# Nanobody variants against a Eubacteriales toxin C-terminal domain-containing protein

Target, a toxin C-terminal domain-containing protein from Eubacteriales: MTKQRQIRIKYTNKEIKQVAAELGHTLTNYRTFNDQLIFTDGKNFISHDIDQHNGGFWKVAKSVKKLNSKDKRYGTFSRDLKTRIGG

Starting nanobody (VHH), numbered sequentially along the chain: QVQLVESGGGLVQAGGSLRLSCAASGRTVSTYNMGWFRQAPGKERDIVAAIEWEGGDTYYADSVKGRFTISRDNAKNTVYLQMNSLKPEDTAVYYCNARPGTYGGPVGTASWGQGTQVTVSS

Predicted complex (target, then binder):
Amino acid sequence: MTKQRQIRIKYTNKEIKQVAAELGHTLTNYRTFNDQLIFTDGKNFISHDIDQHNGGFWKVAKSVKKLNSKDKRYGTFSRDLKTRIGG
Amino acid sequence: QVQLVESGGGLVQAGGSLRLSCAASGRTVSTYNMGWFRQAPGKERDIVAAIEWEGGDTYYADSVKGRFTISRDNAKNTVYLQMNSLKPEDTAVYYCNARPGTYGGPVGTASWGQGTQVTVSS
Repeated sequence: MTKQRQIRIKYTNKEIKQVAAELGHTLTNYRTFNDQLIFTDGKNFISHDIDQHNGGFWKVAKSVKKLNSKDKRYGTFSRDLKTRIGG
Repeated sequence: QVQLVESGGGLVQAGGSLRLSCAASGRTVSTYNMGWFRQAPGKERDIVAAIEWEGGDTYYADSVKGRFTISRDNAKNTVYLQMNSLKPEDTAVYYCNARPGTYGGPVGTASWGQGTQVTVSS
């Protein structure tokens, strides 16, 4: 009986830029309060969620300001942005 | 524009506590996202903790969660890092950082302090 530990994958900024580009999001000039890159598709803003264990890839919000606030953003989302994982 | 000076570092035994201070001048901290970073010899500078300027949301690296607390005292224009249950792995130079908090603030205008050494002995 093998116990499988959840492994947090650390992504580089280069890798995160590539994932964002595949989703039609471009890099902005702003960073989150915890120093993460922020991308936009013109409607929403996203940043990689370094605080989650394999379940949440993106934080998503209507604005850079709202992205920095847990109670004002849309939540956290899967890598492909199709599934809301949490708040 | 904002100047930051860290203090409170020193030598402490494992399991001990320290409180770091980041005194700001030139601007109030109340409009900045504030963070603590650390750099050990031969390693990159890593984020340790951050506090969001308006709502006060906090972030902690996994390695320090439950042990470190970031806080802000606007009256003293100072940000703190309370460090409890210190481990030898926490040994590093600790830097305070300030980035404008308002929407539309310029990227790359982050201010850094010169750092304070924390050494945790076994």

All structures here were predicted, and every outcome was computed from those models rather than measured.

## The surface around target Phe33 and Asp35

The first variant paired Y59L in the binder's CDR2 with G105S in CDR3. Tyr59 had rested against target Phe33, Asn34 and Ile50, while Gly105 only grazed target Tyr30. The variant underperformed the starting design in silico. It could not be placed reliably on the target, but leucine may cover this patch less well than an aromatic ring.

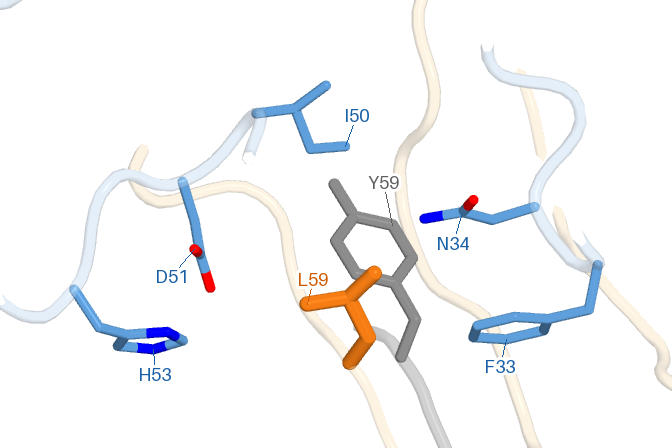
Y59L beside target Phe33, Asn34 and Ile50, with the old side chain gray, the new one orange and target residues blue. Dashes in these pictures mark polar contacts in a single prediction; the text follows the consensus of the predictions, so the two can differ.

R99F and G104L, both in CDR3, replaced an arginine that formed a salt bridge with target Asp35 and a glycine at the fringe of target Tyr30. In silico, this pair underperformed the start. Its binding mode was uncertain, though phenylalanine has no charge with which to complement the aspartate.

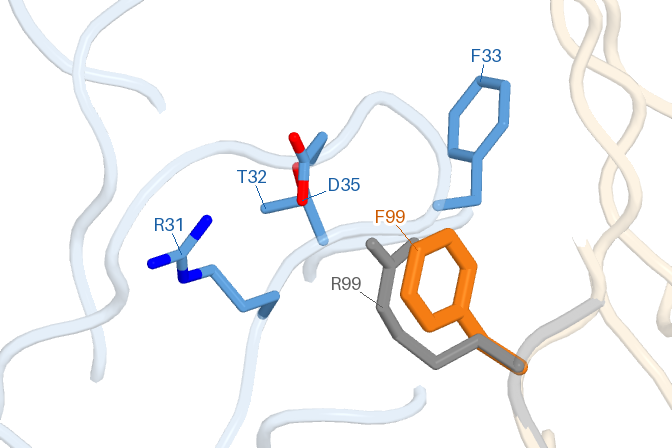
R99F overlaid on the earlier pose, near target Thr32, Phe33 and Asp35.

A50I changed a CDR2 alanine lying against target Phe33 and Asn34, and G105M accompanied it. The variant underperformed in silico, so the starting design remained the current lead. No dependable pose emerged; a branched side chain may crowd a space suited to a methyl group.

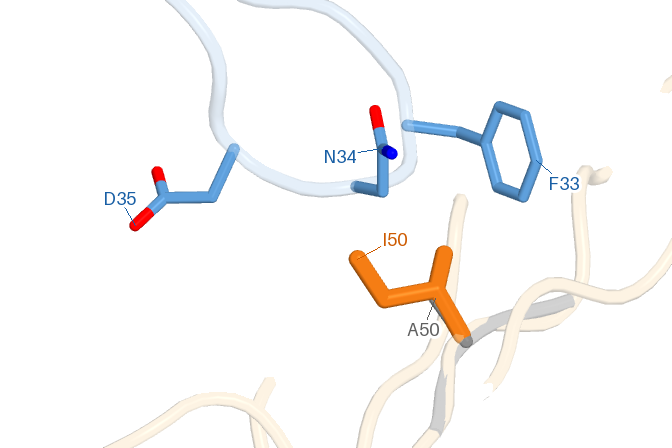
A50I overlaid on the earlier pose, beside target Phe33 and Asn34.

## CDR2 and its neighboring loops

D57E and Y59W enlarged two CDR2 residues: Asp57, which hydrogen-bonded to the backbone of target Lys70, and Tyr59 on the target's Phe33 patch. This variant outperformed the start in silico and became the current lead. Glu57 lay against target Phe33, while Trp59 kept the tyrosine's packing and added a hydrogen bond to target Asp51. An indole offers both a broad face and an NH donor, which probably suits this mixed surface, although the two mutations were not separated.

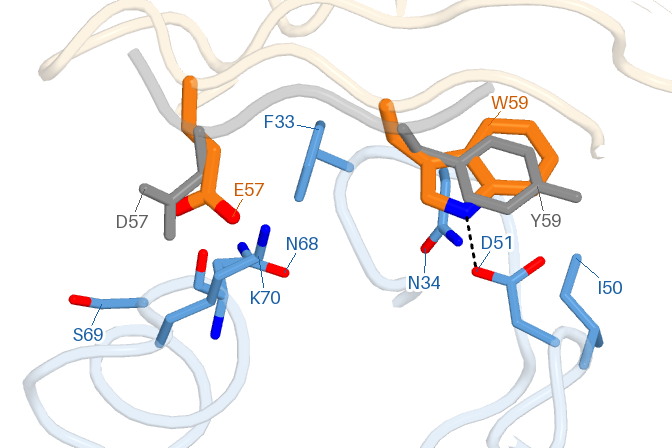
Y59W and D57E among target Phe33, Asn34, Ile50, Asp51 and Lys70.

The next variant combined E52N and E54D in CDR2 with P106E in CDR3. Glu52 had contacted target Phe33 and Asn68, Glu54 had paired with target Lys65, and Pro106 had brushed target Asn29. It outperformed the current lead in silico by a wide margin, and all three mutations were carried forward.

Asn52 stayed on target Phe33 and hydrogen-bonded to the backbone of target Asn68. Asp54 engaged target Ser69 through a hydrogen bond and target Lys72 through a salt bridge, and Glu106 lay against target Tyr30. The binder's unchanged Trp53 now packed against target Lys65 and Asn68 and hydrogen-bonded to that lysine's backbone. The shorter side chains on either side may have let it settle against the target's helix.

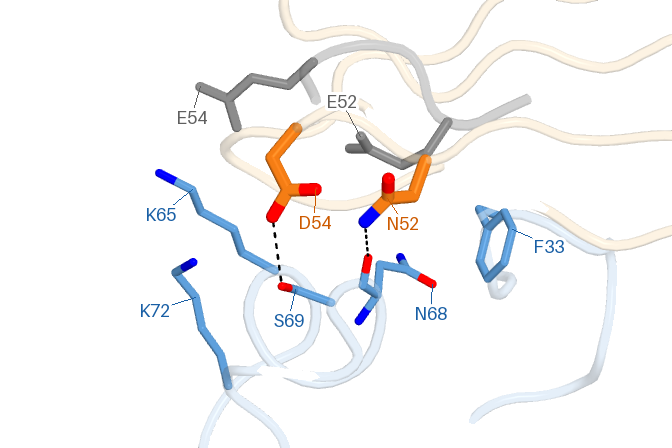
E52N and E54D near target Phe33, Lys65, Asn68, Ser69 and Lys72.

## Positions facing target Arg31 to Asp35

R99L was combined with G105M. In the current lead, Arg99 bridged to target Asp35 and hydrogen-bonded to the backbone of target Thr32 and Phe33, while Gly105 shared a backbone hydrogen bond with target Arg31. The variant underperformed heavily in silico. The prediction gave no trustworthy complex, but leucine can supply none of the arginine's polar interactions, a plausible contributor.

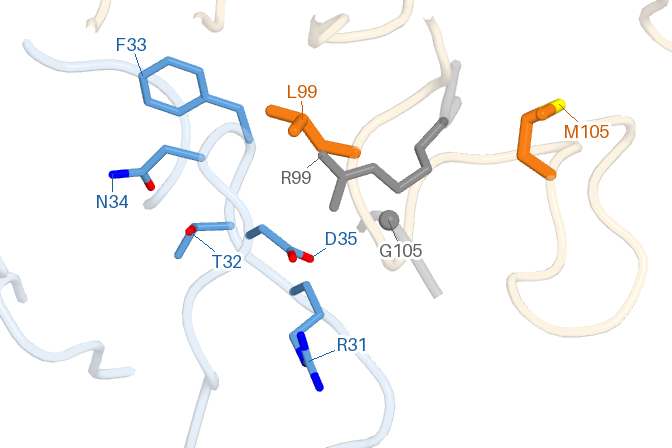
R99L and G105M overlaid on the earlier pose, along target Arg31 to Asp35.

N33V in CDR1 came with I51P and T58G in CDR2. The binder's Asn33 had packed against target Phe33, which Ile51 and Thr58 only skimmed. In silico, the variant greatly underperformed the current lead. Its placement was unresolved; proline and glycine could have unsettled the strands supporting CDR2, apart from any effect of the valine.

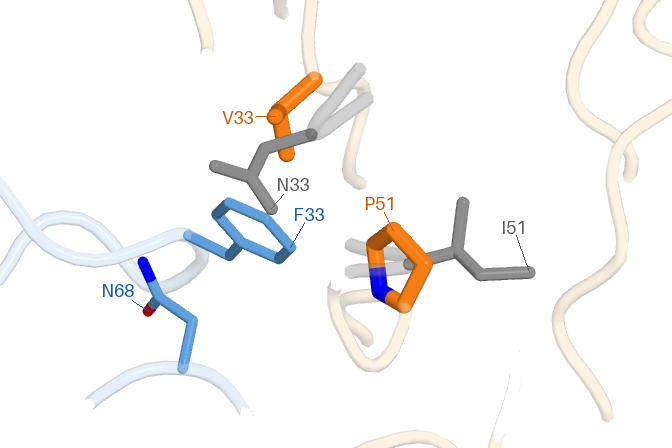
N33V and I51P near target Phe33 and Asn68.

## The loops around the target's helix

P100D and T102D put two acids into CDR3, where Pro100 had no consistent target contact and Thr102 lightly touched target Lys65. The variant outperformed the current lead in silico and replaced it. Asp102 formed a salt bridge with target Lys65, the former partner of the binder's Glu54, whereas Asp100 found no stable partner. The new charge pair is the likeliest explanation, though an effect of Asp100 on loop shape or overall charge remains possible.

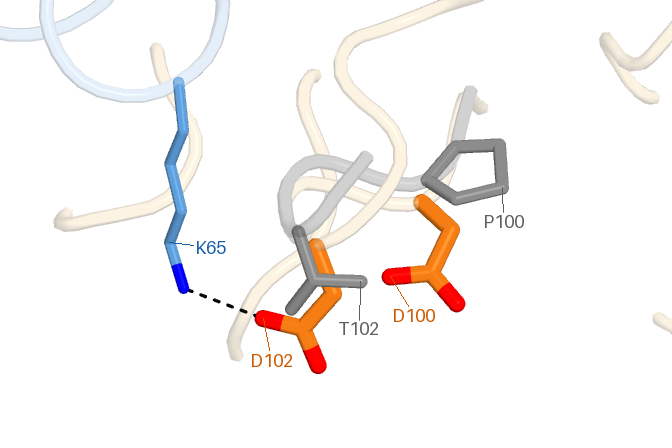
T102D and P100D near target Lys65.

E57D and W59Y restored two starting residues. By this stage Glu57 packed against target Phe33 and Lys70, hydrogen-bonded to that lysine's backbone and paired with target Arg73; Trp59 still covered its patch and bonded to target Asp51. The reversion underperformed by a large margin in silico. Asp57 retained only target Phe33, Tyr59 lost the hydrogen bond, and the binder's Asp54 parted from target Lys72. The reach of glutamate and the donor of tryptophan probably help hold CDR2 in place, in unknown proportions.

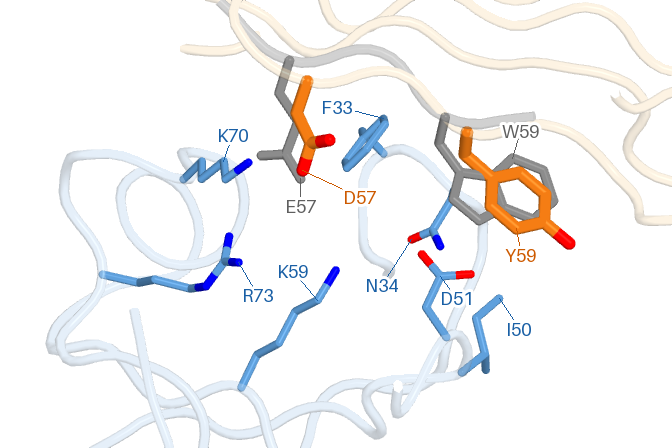
E57D and W59Y among target Phe33, Ile50, Asp51, Lys70 and Arg73.

N52Y replaced the asparagine bonded to the backbone of target Asn68, and G101R replaced a CDR3 glycine just touching target Lys65. Together they underperformed sharply in silico. Tyr52 packed against target Phe33 and Asn68 without the hydrogen bond, and Arg101 made no lasting contact. The binder's Trp53 lost its bond to target Lys65 and its packing on target Asn68 and Ser69, suggesting that added bulk at either site displaced it.

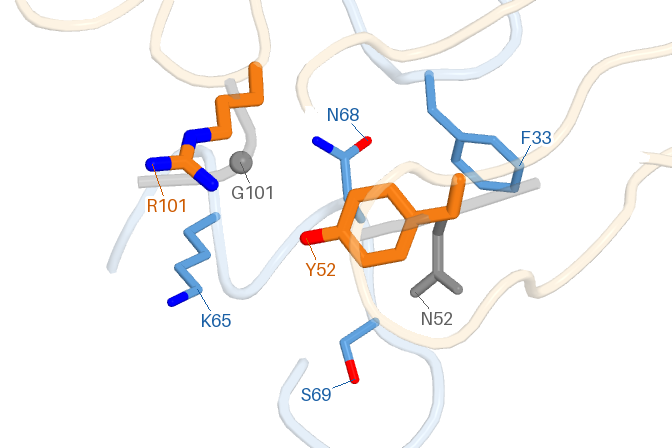
N52Y and G101R near target Phe33, Lys65, Asn68 and Ser69.

W53F was tested with G105S. Trp53 had hydrogen-bonded to the backbone of target Lys65 and Asn68 and packed against both, as well as target Ser69 and Lys72; Gly105 now only skirted target Tyr30 and Arg31. This variant underperformed the current lead in silico. Phe53 kept much of the packing but lost the hydrogen bonds and target Lys72, and the binder's Asp54 lost its bonds to target Ser69 and Lys72. Ser105 gained packing and backbone hydrogen bonds at target Arg31, which apparently did not offset the missing indole.

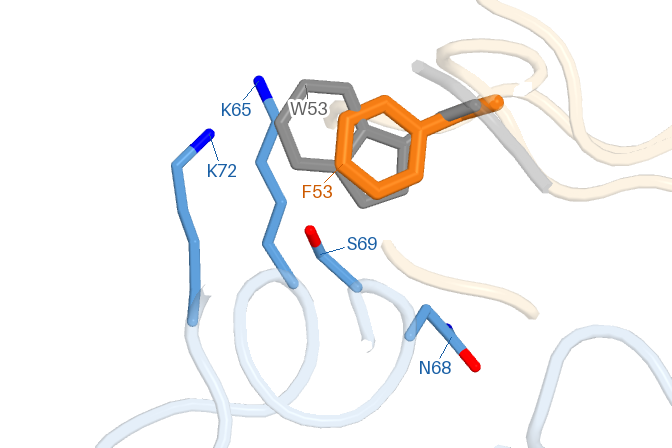
W53F beside target Lys65, Asn68, Ser69 and Lys72.

## CDR3 and the target's Asn29 to Asp35 loop

R99Y and T109I altered the arginine bonded to target Asp35 and the Thr32 backbone, and a CDR3 threonine with no regular target contact. The result underperformed severely in silico. Tyr99 merely grazed target Phe33, Ile109 remained unengaged, and the binder's Val107 lost its backbone hydrogen bond with target Asn29. Removing the charge pair probably loosened CDR3 along this loop.

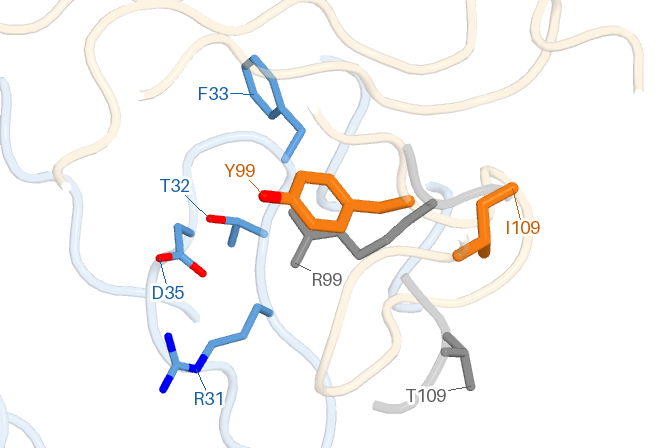
R99Y and T109I with target Arg31, Thr32, Phe33 and Asp35.

Y103R and G105A changed two CDR3 residues with only glancing contacts, both to target Tyr30 and, for Gly105, also to target Arg31. The variant performed about as well as the current lead in silico and was not retained. Arg103 stayed peripheral, Ala105 made a backbone hydrogen bond with target Arg31, and the binder's Arg99 gained packing on target Phe33. This edge appears to tolerate some change, unless the two effects canceled.

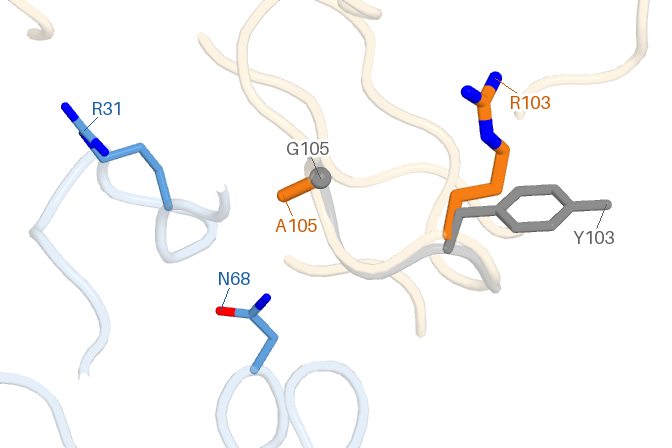
G105A and Y103R near target Arg31 and Asn68.

N33S shortened the CDR1 residue resting on target Phe33, while G101I enlarged the glycine beside target Lys65. In silico, the pair underperformed the current lead by a wide margin. Ser33 still met target Phe33, and Ile101 only brushed target Arg31 and Asn68. The binder's Trp53 lost its hydrogen bond to target Lys65 and its packing on target Ser69 and Lys72. That bond also vanished in the G101R variant, hinting that position 101 has little room for a large side chain.

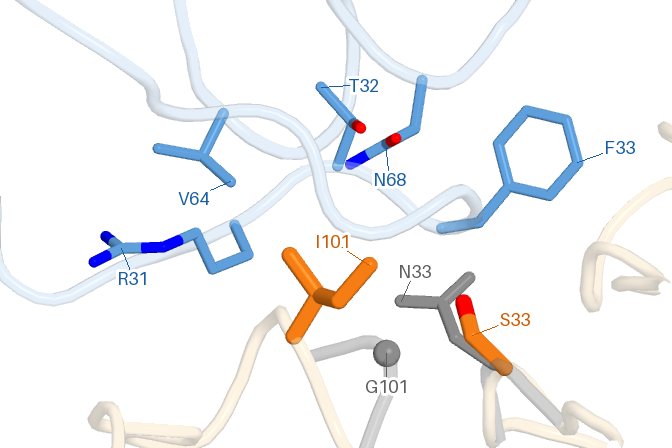
G101I and N33S near target Arg31, Phe33 and Asn68, with the old binder overlaid on the new pose.

W53F, R99K and V107T changed the tryptophan on the target's helix, the arginine paired with target Asp35, and a CDR3 valine that packed against target Asn29 and Arg31 and bonded to the former's backbone. These conservative mutations underperformed in silico. Lys99 preserved the salt bridge but not the hydrogen bond to target Thr32, Thr107 disengaged, and Phe53 again lacked the indole's hydrogen bonds. The binder's Asp54 and Glu57 also lost target Lys72 and packing on target Lys70, respectively. Several small losses probably added up.

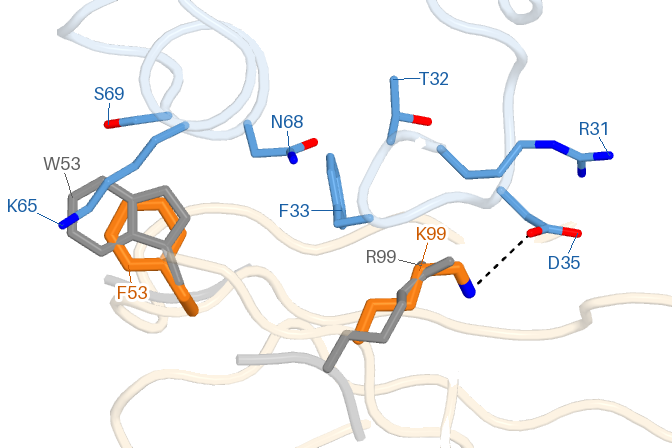
W53F and R99K with target Thr32, Asp35, Lys65, Asn68 and Ser69.

## CDR2 between target Phe33 and Arg73

A50F and I51Q replaced the alanine against target Phe33 and Asn34 and the isoleucine next to it, which scarcely reached the target. The variant strongly underperformed in silico. No reliable pose was found, but a ring at position 50 may be too large for the space, and glutamine at 51 could disturb the nanobody's own packing.

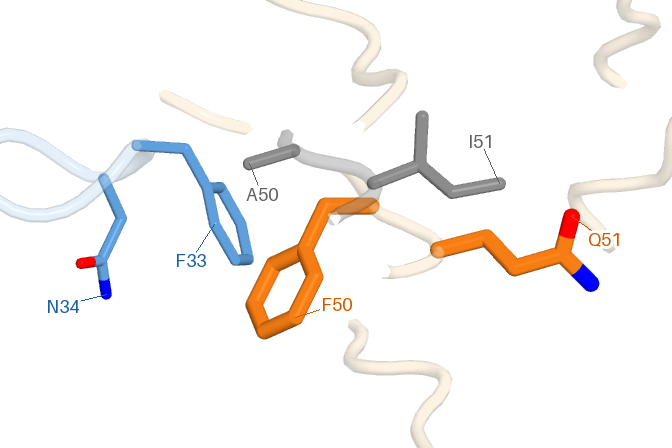
A50F and I51Q beside target Phe33 and Asn34.

D54L, E57Q and R99K changed the residues paired with target Lys72, Arg73 and Asp35, respectively. In silico, this combination underperformed drastically. The complex was too uncertain to assign contacts. Lysine at 99 had kept its salt bridge in an earlier variant, so neutralizing both CDR2 acids opposite a basic loop is the more likely cause.

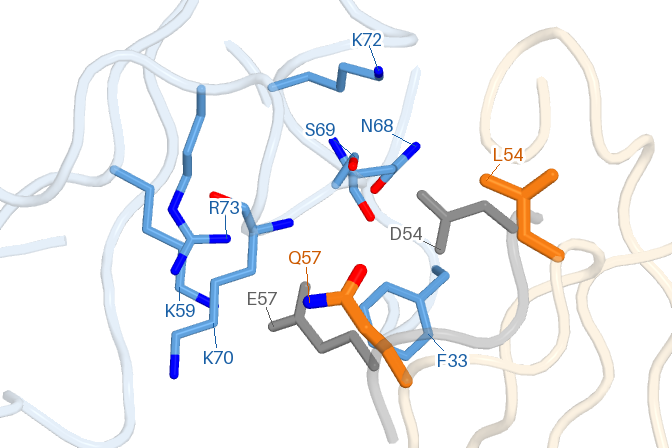
E57Q and D54L near target Ser69, Lys70, Lys72 and Arg73.

A50Y and E57F put aromatic rings in place of the alanine beside target Phe33 and the glutamate spanning target Phe33, Lys70 and Arg73. The variant underperformed the current lead in silico by a large margin. It had no well-defined binding mode, consistent with crowding at position 50, loss of the charge pair at 57, or both.

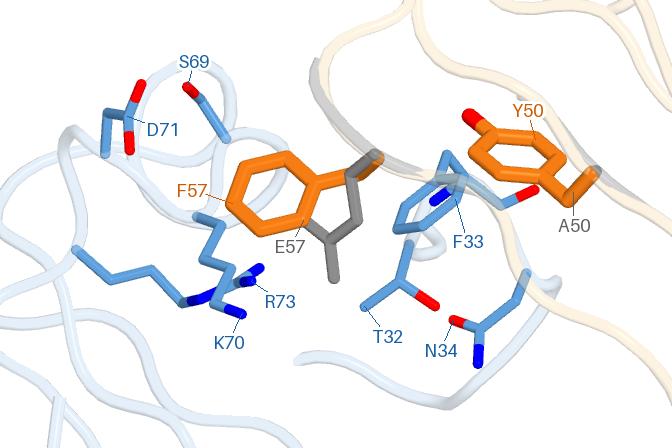
E57F and A50Y overlaid on the earlier pose, near target Phe33, Asn34, Lys70 and Arg73.

## The resulting design

The best design carried E52N, E54D, D57E, Y59W, P100D, T102D and P106E. It far outperformed the start in silico, and its interface was predicted with confidence.

Final sequence: QVQLVESGGGLVQAGGSLRLSCAASGRTVSTYNMGWFRQAPGKERDIVAAINWDGGETWYADSVKGRFTISRDNAKNTVYLQMNSLKPEDTAVYYCNARDGDYGGEVGTASWGQGTQVTVSS

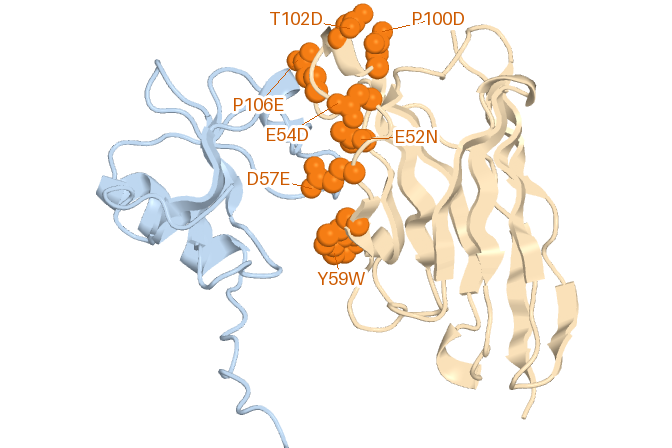
The final complex, with the target pale blue, the binder pale orange and side chains that differ from the start shown as orange spheres.

## What the predictions favor

The models favor a binder that surrounds target Phe33 with Asn33, a small Ala50, Asn52, Glu57 and Trp59, the last also donating a hydrogen bond to target Asp51. They favor Trp53 against the target's helix, where its indole can both pack and bond to the backbone. Acids suit the surrounding basic residues: binder Asp54 for target Lys72, Glu57 for target Arg73 and Asp102 for target Lys65.

In CDR3, the predictions prefer Arg99 for target Asp35 and the Thr32 backbone, with Val107 and Glu106 lying along target Asn29 to Arg31. The unmutated framework adds packing from Phe37 and Ile47 on target Asp35 and Asn34, and salt bridges from binder Asp62 and Lys65 to target Lys10 and Asp51.

The predictions disfavor bulk at binder positions 50, 52 and 101, uncharged residues at 99, smaller side chains in place of either tryptophan, and loss of the CDR2 acids. Because every variant carried several mutations, these preferences are inferred from recurring patterns and modeled contacts.